Q: The target is an ABC transporter from Thalassospira, or possibly one domain of it: MTQTLAIRDLGVRRAGTDILSGVSCALTTGQVVGVIGPNGAGKSTLLSAVAGHTGFSGTVSWGGSGSGVQPKAGDIGYMPQSCKVSASLTVLETVLLGTHERLGWRVSQGDIARATGILAELSLSHLASRCMTTLSGGQQQLVLLAQRLVRQPRLLVLDEATSALDMSHQISVLMLLKRYVVRHNALALMAIHDLNIAMQYADQLVLIHDGRLVQQDAPESVLSVENIRRCYGLDVDLVARAGGRPVIAPLAQAMA

The starting design is a 63-residue minibinder: MSLFEYLLIRAVERYAIAYKKGKNTLSDEDLQKIVKDLAEFFKIVGIDVTEEELEEEIRKIMQ

Predicted structure:
Amino acid sequence: MTQTLAIRDLGVRRAGTDILSGVSCALTTGQVVGVIGPNGAGKSTLLSAVAGHTGFSGTVSWGGSGSGVQPKAGDIGYMPQSCKVSASLTVLETVLLGTHERLGWRVSQGDIARATGILAELSLSHLASRCMTTLSGGQQQLVLLAQRLVRQPRLLVLDEATSALDMSHQISVLMLLKRYVVRHNALALMAIHDLNIAMQYADQLVLIHDGRLVQQDAPESVLSVENIRRCYGLDVDLVARAGGRPVIAPLAQAMA
Amino acid sequence: MSLFEYLLIRAVERYAIAYKKGKNTLSDEDLQKIVKDLAEFFKIVGIDVTEEELEEEIRKIMQ
């Protein structure tokens, strides 16, 4: 059944400075929603607030038609900005930590099957016995994503899930998430830095600029020439593709 | 044995190899670094445990 994440007049202040002001939008399950905007726009703060890791004014609710409660942290697959992994656990051990409930939890055959299945989908099966500290940053990101997926959360809040990946791996993650949100009737709310990845692979975008929501809509509408210029300071062409969304082609900039 | 206890034992063993080279035991300084590293990792993966709780569990394992 469809669930909705409803954000109403969300604001966050930090050290007397407004980081986010008046952010309102509603997002439904079955889709991958990209959160975009320049560095310092408030993307990580929005994601942290939705995940319940930062205090905020306004409301955040999650639920079915006609009802909603604030999402509980245990029900969210939250991946925060930038994590340095220094622990000596293996890949499989790390993913299995996502199945935990409380002290005294035990691993079932089903837990192992889900963990190994997710590793296979991410092309990480060959690394299962490797220690996390021996992995590339991109490999660590994929394992941490797998760890969030193993309990099959219906709300994913992903800050930096793909930042250390090359383009082809970013696309693979996005395609996995698109399948996941349909299969599990889930919502993935994720920071996306590459505008062409956001254009081509997100179902909707939320554009944040200077702590405010500029637009929430389909990627083609949000990533207009005007919005990209205003929010990123970048002149672009939108280049048509056969059978697809346009490609964003940056133009040479005039020197100031 | 719970999965948490198992994973903690495996982590301590790997850290002990790294820190004990040329030593008979882990120093209190080595133990505090292990506890800090593990607490940070558990925070990353969403397990809410304090450094004090971790140190207590690690000392039980090392007995």
């Amino acid at each position: 059944m469809t669930q909705t994440l409803a954000i109403r007049d969300l604001g966050v202040r930090r050290a007397g400075t407004d980081i986010l002001s008046g952010v309102s939008c509603a997002l439904t399950t079955g889709q991958v929603v990209g959160v975009i905007g320049p560095n310092g726009a408030g993307k990580s703060t929005l994601l942290s607030a939705v995940a319940g890791h930062t205090g905020f004014s306004g409301t955040v609710s999650w639920g079915g038609s006609g009802s909603g409660v604030q999402p509980k942290a245990g029900d969210i697959g939250y991946m925060p900005q930038s994590c340095k992994v220094s622990a000596s656990l293996t890949v499989l051990e790390t993913v299995l930590l996502g199945t935990h409930e409380r002290l005294g939890w035990r691993v079932s055959q089903g837990d192992i099957a889900r963990a190994t299945g997710i590793l296979a989908e991410l092309s990480l099966s060959h690394l299962a016995s490797r220690c996390m500290t021996t992995l590339s940053g991109g490999q660590q990101q994929l394992v941490l994503l797998a760890q969030r997926l193993v309990r099959q959360p219906r709300l994913l809040v992903l800050d930096e899930a793909t930042s250390a990946l090359d383009m082809s791996h970013q696309i693979s993650v996005l395609m996995l998430l698109k399948r996941y949100v349909v299969r599990h009737n889930a919502l993935a709310l994720m920071a996306i830095h590459d505008l062409n990845i956001a254009m081509q692979y997100a179902d909707q975008l939320v554009l944040i600029h200077d702590g405010r929501l500029v637009q929430q809509d389909a990627p083609e509408s949000v990533l207009s020439v005007e919005n990209i210029r205003r929010c990123y300071g970048l002149d672009v062409d939108l280049v048509a593709r056969a059978g697809g969304r346009p490609v964003i082609a940056p133009l040479a900039q005039a020197m100031a | 044995m719970s999965l948490f206890e198992y994973l903690l034992i495996r982590a301590v063993e790997r850290y002990a190899i790294a820190y004990k080279k040329g030593k008979n035991t882990l120093s209190d300084e080595d133990l505090q670094k292990i506890v800090k590293d593990l607490a940070e990792f558990f925070k990353i993966v969403g397990i809410d445990v304090t450094e004090e709780e971790l140190e207590e569990e690690i000392r039980k394992i090392m007995q």

Where is the site?

A: It spans target loop residues C83 to T90, H100, W105, V107 and C131, and helix residues E93, T94, L96, L97, M132, L144, Q147 and R148. All structures and effects here are computed rather than measured, with each effect coming from a comparison of modelled interfaces. Each mutant carries swaps in the binder and is judged against the running best, initially the starting design, which cannot be placed on the target with confidence.

Q: What does R14->Q in helix 1 do, together with F42->Q in helix 2?

A: The pair is predicted to be deleterious and is dropped. It removes a positive charge and an aromatic ring, but neither design docks reliably, so contacts cannot explain the result.

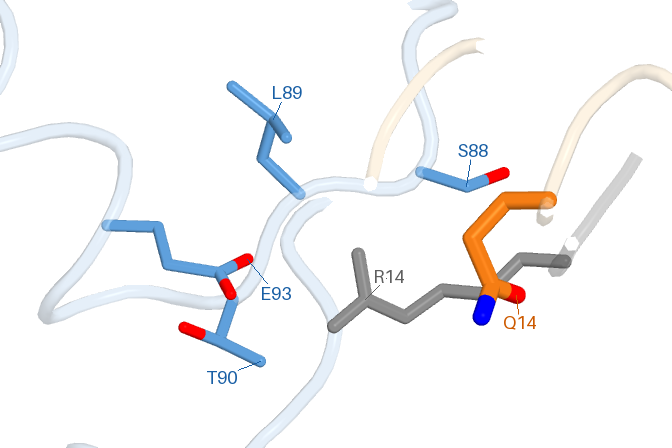
R14->Q beside target S88, L89, T90 and E93, with the old side chain gray, the new one orange and the target's residues blue. Only one of the repeated predictions is pictured each time, with dashes for its possible hydrogen bonds; a bond that most other predictions lack is treated as absent in the text.

Q: What about Y15->Q, in helix 1?

A: Computed binding goes up, and this mutant becomes the running best. The binder now has a credible pose, with Q15 against target S88. A slimmer, flexible polar side chain may suit this loop better than a ring.

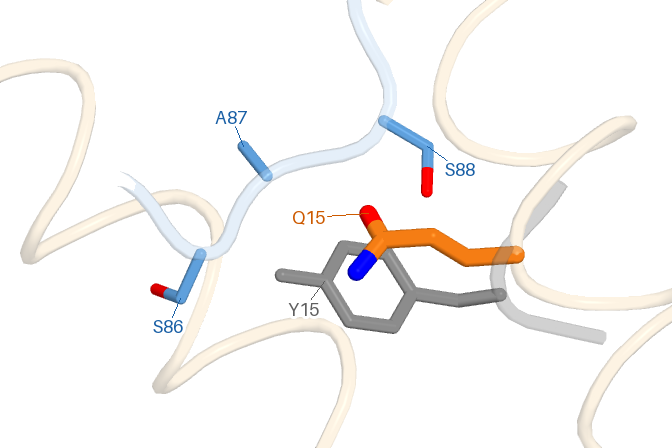
Y15->Q near target S86, A87 and S88.

Q: And I47->D, in the loop after helix 2?

A: It is predicted to weaken binding, so I47 stays. The isoleucine rests against target L97, and with aspartate the pose becomes uncertain. A charge is probably costly beside that greasy side chain.

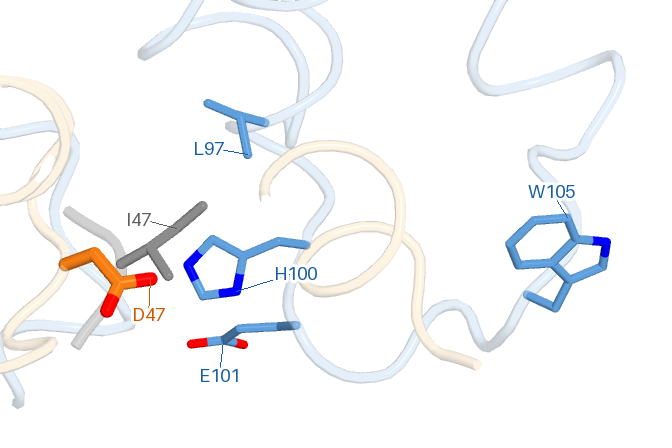
I47->D with target L97, H100, E101 and W105.

Q: How does D48->P in that loop fare with I58->V in helix 3?

A: The mutant is predicted to be beneficial, and both swaps carry forward. D48 grazes target E101, whereas P48 has no lasting target contact, and neither does either residue at 58. Elsewhere, binder D37 gains a hydrogen bond to target S86 and binder I44 leaves target K84. Removing an acid near E101 or stiffening the loop might help, but neither swap is isolated.

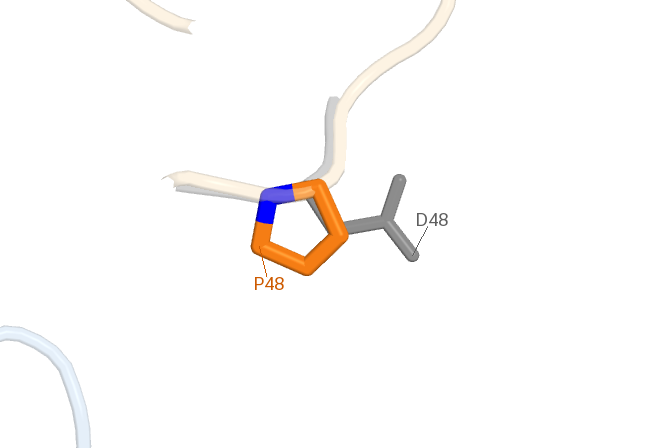
D48->P, with no target residue close enough to be drawn.

Q: What happens with F4->R, early in helix 1?

A: Computed binding goes down, and F4 is kept. The phenylalanine only brushes target L103, and arginine finds no stable partner. Hydrogen bonds from binder R14 to the target's S88 backbone and from binder D37 to target S86 also disappear, suggesting a shift in how the binder sits.

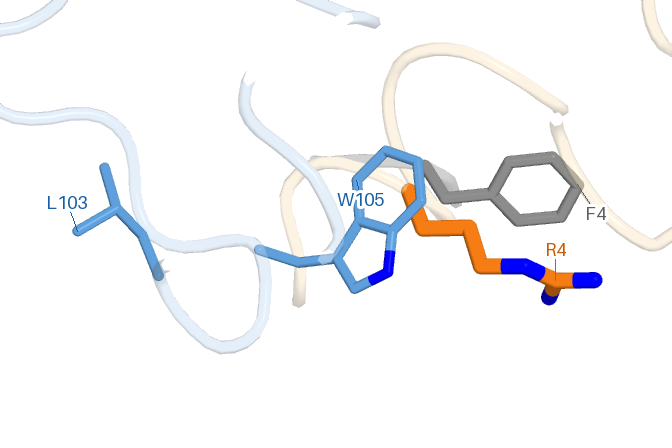
F4->R near target L103 and W105.

Q: What about R14->K?

A: This swap is predicted to be deleterious and is discarded. Like arginine, lysine touches target S88 and forms a salt bridge with target E93, but it lacks the hydrogen bond to the S88 backbone. Binder D37 also loses its bond to target S86. Arginine's broad guanidinium group can probably serve both partners where a single amine cannot.

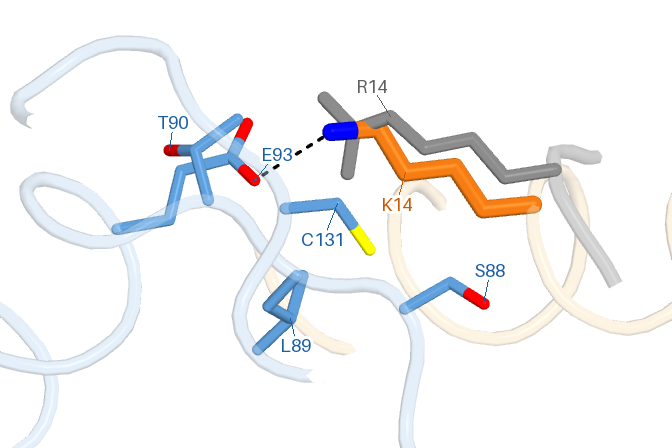
R14->K among target S88, L89, T90, E93 and C131.

Q: And A18->K in helix 1 with I44->L in helix 2?

A: Together they are predicted to strengthen binding, giving a new running best. Position 18 stays off the target. L44 keeps the isoleucine's contacts with target C83 and L144 and its backbone hydrogen bond to target R148, and adds target V85. Binder D37 and F41 now bond to target S86 through their backbones, replacing D37's earlier bond, while F41 leaves target L97. Leucine may fit this nonpolar patch better, though K18 could also contribute.

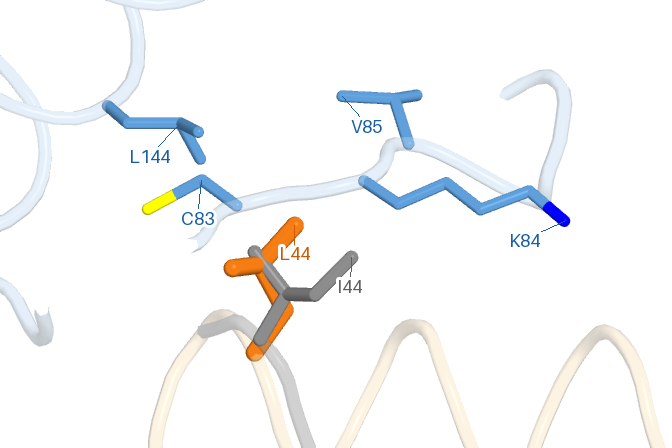
I44->L with target C83, K84, V85 and L144.

Q: What does I47->V do?

A: It is predicted to be neutral, and the running best keeps I47. The shorter valine holds on to target L97 but no longer reaches target H100, while binder S2 picks up target G104. A slightly smaller nonpolar residue seems tolerable here.

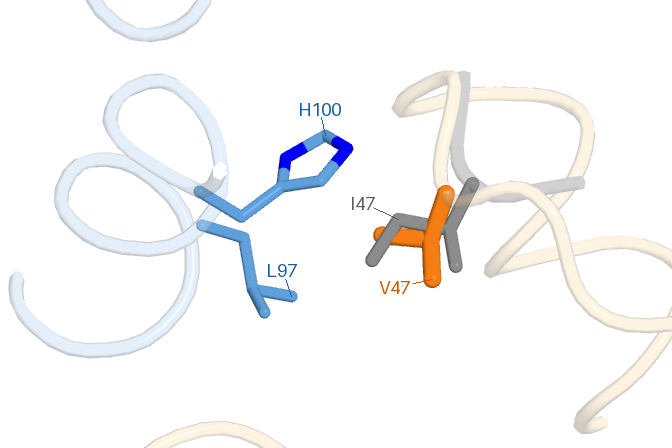
I47->V beside target L97 and H100.

Q: How about L7->I with R10->D, both in helix 1?

A: Computed binding rises, so both are adopted. Position 7 keeps target E93 but loses target L97, and R10's salt bridge with E93 gives way to two acids close together. Neither change explains a gain. Repacking of helix 2 might: binder F41 reaches target M132 and binder V45 reaches L97, although binder D37 no longer rests against target S86.

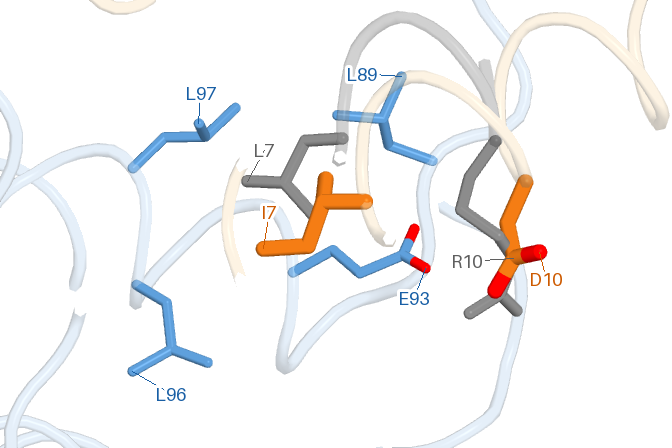
L7->I and R10->D with target L89, E93, L96 and L97.

Q: What comes of R14->K combined with V45->S in helix 2?

A: The combination is predicted to weaken binding and is set aside. K14 touches target S88 and C131, but has neither arginine's backbone partner nor its salt bridge to target E93. S45 keeps target L97, but trades valine's packing and backbone bond with target Q147 for a different hydrogen bond. Binder F41 regains L97 and binder L44 loses target V85. Since lysine is already unfavorable alone, serine's share is unclear.

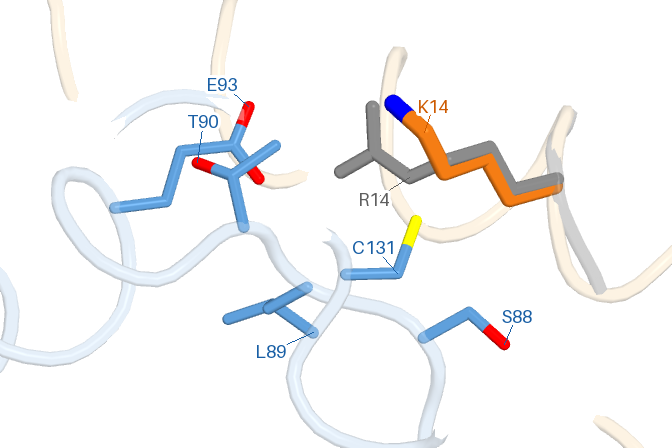
R14->K with target S88, L89, T90, E93 and C131.

Q: And D10->R?

A: Restoring arginine is predicted to be beneficial, and this mutant is the new running best. R10 only skims target E93, so the gain more likely comes from ending the repulsion between acids than from a salt bridge. With R10 back, the remaining difference from the earlier design is I7, which points to it as the useful half of that pair.

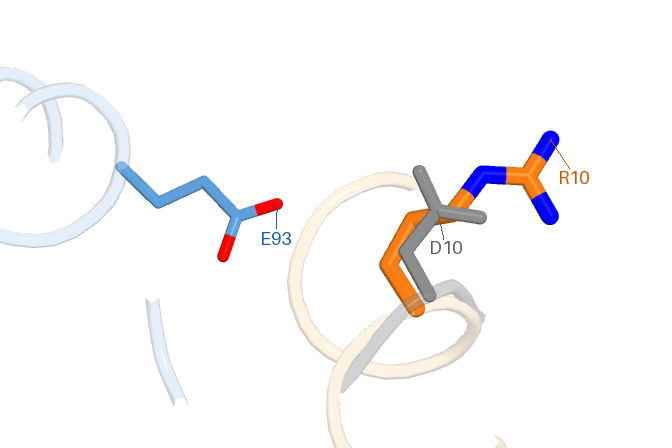
D10->R next to target E93.

Q: What about F41->W, in helix 2?

A: Computed binding falls sharply, and F41 stays. The phenylalanine nestles among target V85, A87, L89, T94 and M132, with its backbone bonded to target S86. With tryptophan there is no trustworthy pose, probably because the double ring is too large for this pocket.

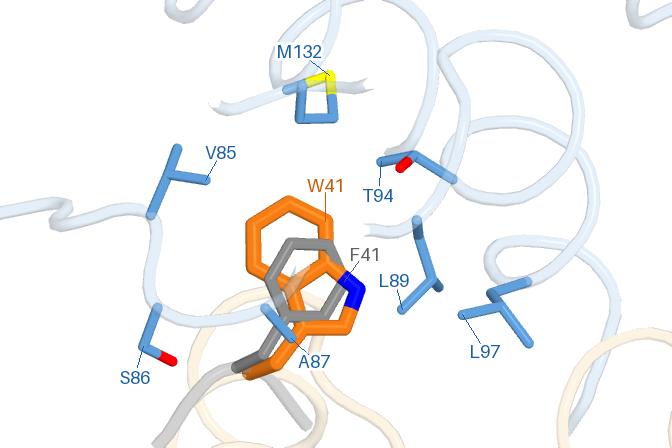
F41->W among target V85, S86, A87, L89, T94, L97 and M132.

Q: How does L38->I, also in helix 2, fare?

A: Predicted binding is essentially unchanged, and the swap is not kept. Leucine lightly touches target A87 and L89, and isoleucine only A87, while binder L3 gains target W105. Position 38 seems peripheral enough to accept either shape.

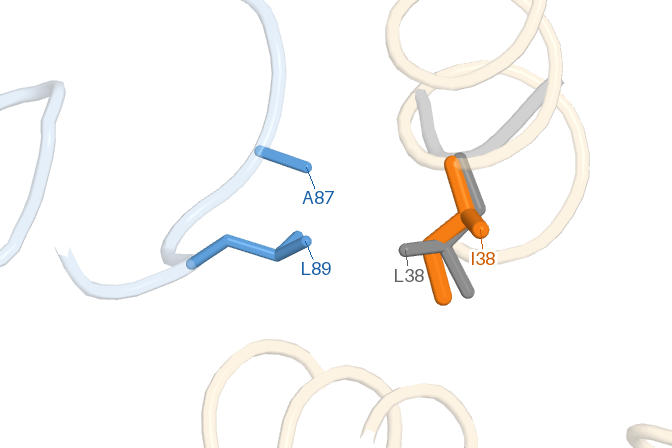
L38->I near target A87 and L89.

Q: And F41->L?

A: It is predicted to be strongly deleterious, so the running best stands. Leucine keeps target A87 and L89 but loses V85, T94, M132 and the backbone bond to S86. Binder D37 loses its own bond to S86 and binder L44 leaves V85, and a new bond from binder E40 to S86 does not compensate. Leucine probably underfills a pocket that tryptophan overfills.

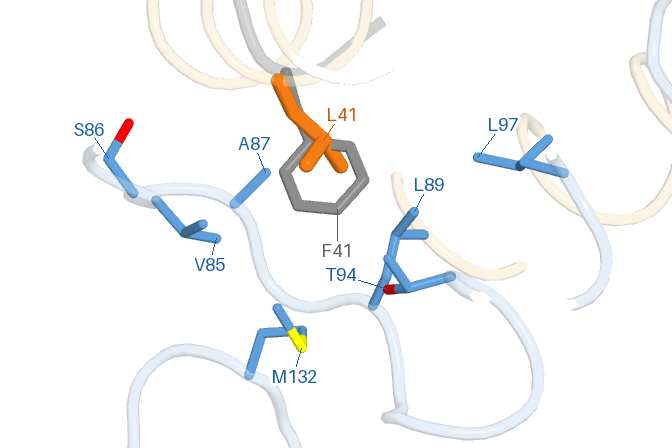
F41->L among target V85, S86, A87, L89, T94, L97 and M132.

Q: What happens with Q15->Y and L44->I together?

A: These two reversions are predicted to weaken binding, and neither is kept. Q15 touches target A87 and hydrogen bonds to both the side chain and backbone of target S88. Tyrosine lies against S88 but keeps only the backbone bond. I44 has the same partners as L44. Binder D37 and F41 lose their backbone bonds to target S86, and F41 exchanges target M132 for L97. The direct losses are at 15, but either swap could unsettle helix 2.

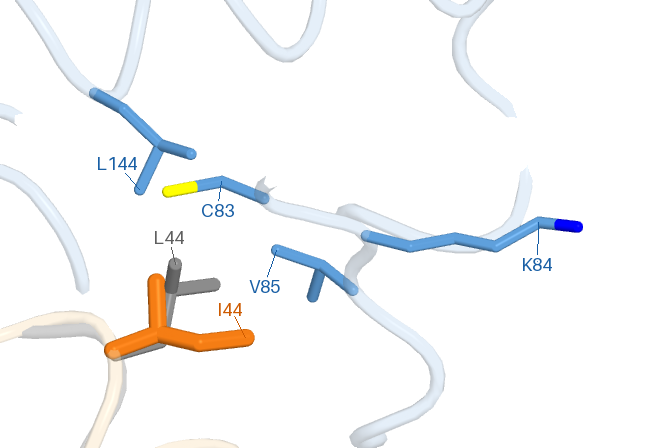
L44->I with target C83, K84, V85 and L144.

Q: What does R14->F do?

A: Computed binding drops steeply, and R14 is retained. The ring still meets target S88 but can form neither the hydrogen bond to its backbone nor the salt bridge to target E93. Binder R10 takes over that bridge, yet binder Q15 loses its bond to the S88 side chain and binder F41 loses target M132. As with lysine, mere contact seems insufficient.

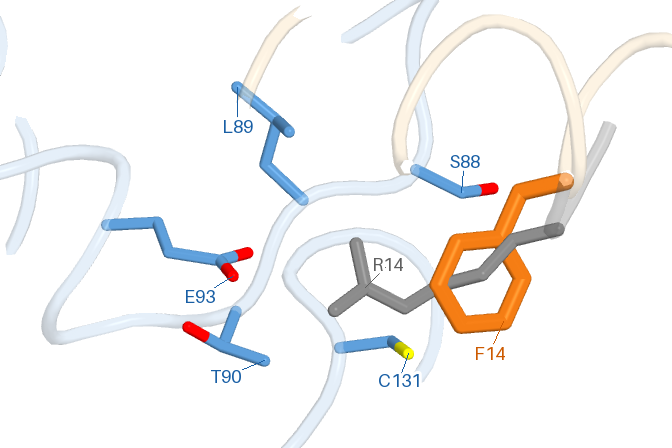
R14->F among target S88, L89, T90, E93 and C131.

Q: And A11->V in helix 1 with I47->N?

A: The mutant is predicted to weaken binding greatly and is rejected. Position 11 still touches target L89, while 47 moves from target H100 to L103. Binder L3 and F41 gain target L97, and binder F4 forms a backbone-to-backbone bond with L103. However, binder Q15 loses target A87 and the S88 backbone, and binder D37 loses its bond to target S86. Extra bulk at 11 or polarity at 47 could be tilting the binder off that loop.

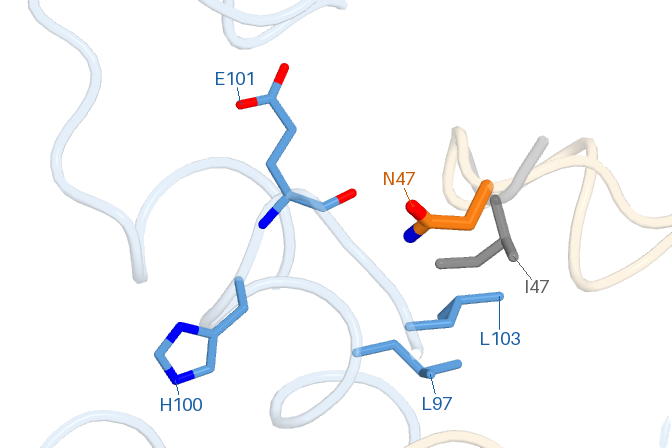
I47->N with target L97, H100, E101 and L103.

Q: Which design is best overall?

A: The one reached with D10->R, which has a confident modelled interface and is predicted to bind far better than the start. Its net swaps are L7->I, Y15->Q, A18->K, I44->L, D48->P and I58->V.

Its sequence is: MSLFEYILIRAVERQAIKYKKGKNTLSDEDLQKIVKDLAEFFKLVGIPVTEEELEEEVRKIMQ

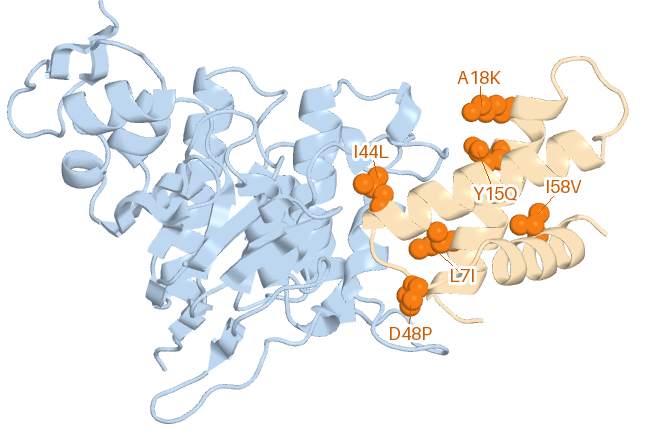
The final complex, with the target pale blue, the binder pale orange and side chains that differ from the start as orange spheres.

Q: So what does this target want from a binder?

A: The predictions favor a nonpolar face on helix 2, centered on phenylalanine at 41 in the pocket of target V85, A87, L89, T94 and M132. Beside it, binder L44 covers target C83, V85 and L144, and binder F42 and V45 cover target L97. The backbones of binder 37 and 41 bond to target S86, and those of 44 and 45 to target R148 and Q147.

On helix 1, they favor arginine at 14, linking the target's S88 backbone with E93, and glutamine at 15, bonding to S88. Binder I7 lies against target E93 and L97, A11 against L89, and L3 against V107. Isoleucine or valine suits 47, and leucine or isoleucine suits 38.

They disfavor tryptophan or leucine at 41, lysine or phenylalanine at 14, tyrosine at 15, arginine at 4, and aspartate at 10 or 47. Valine at 11, serine at 45 and asparagine at 47 are also suspect, though each appears only alongside another swap.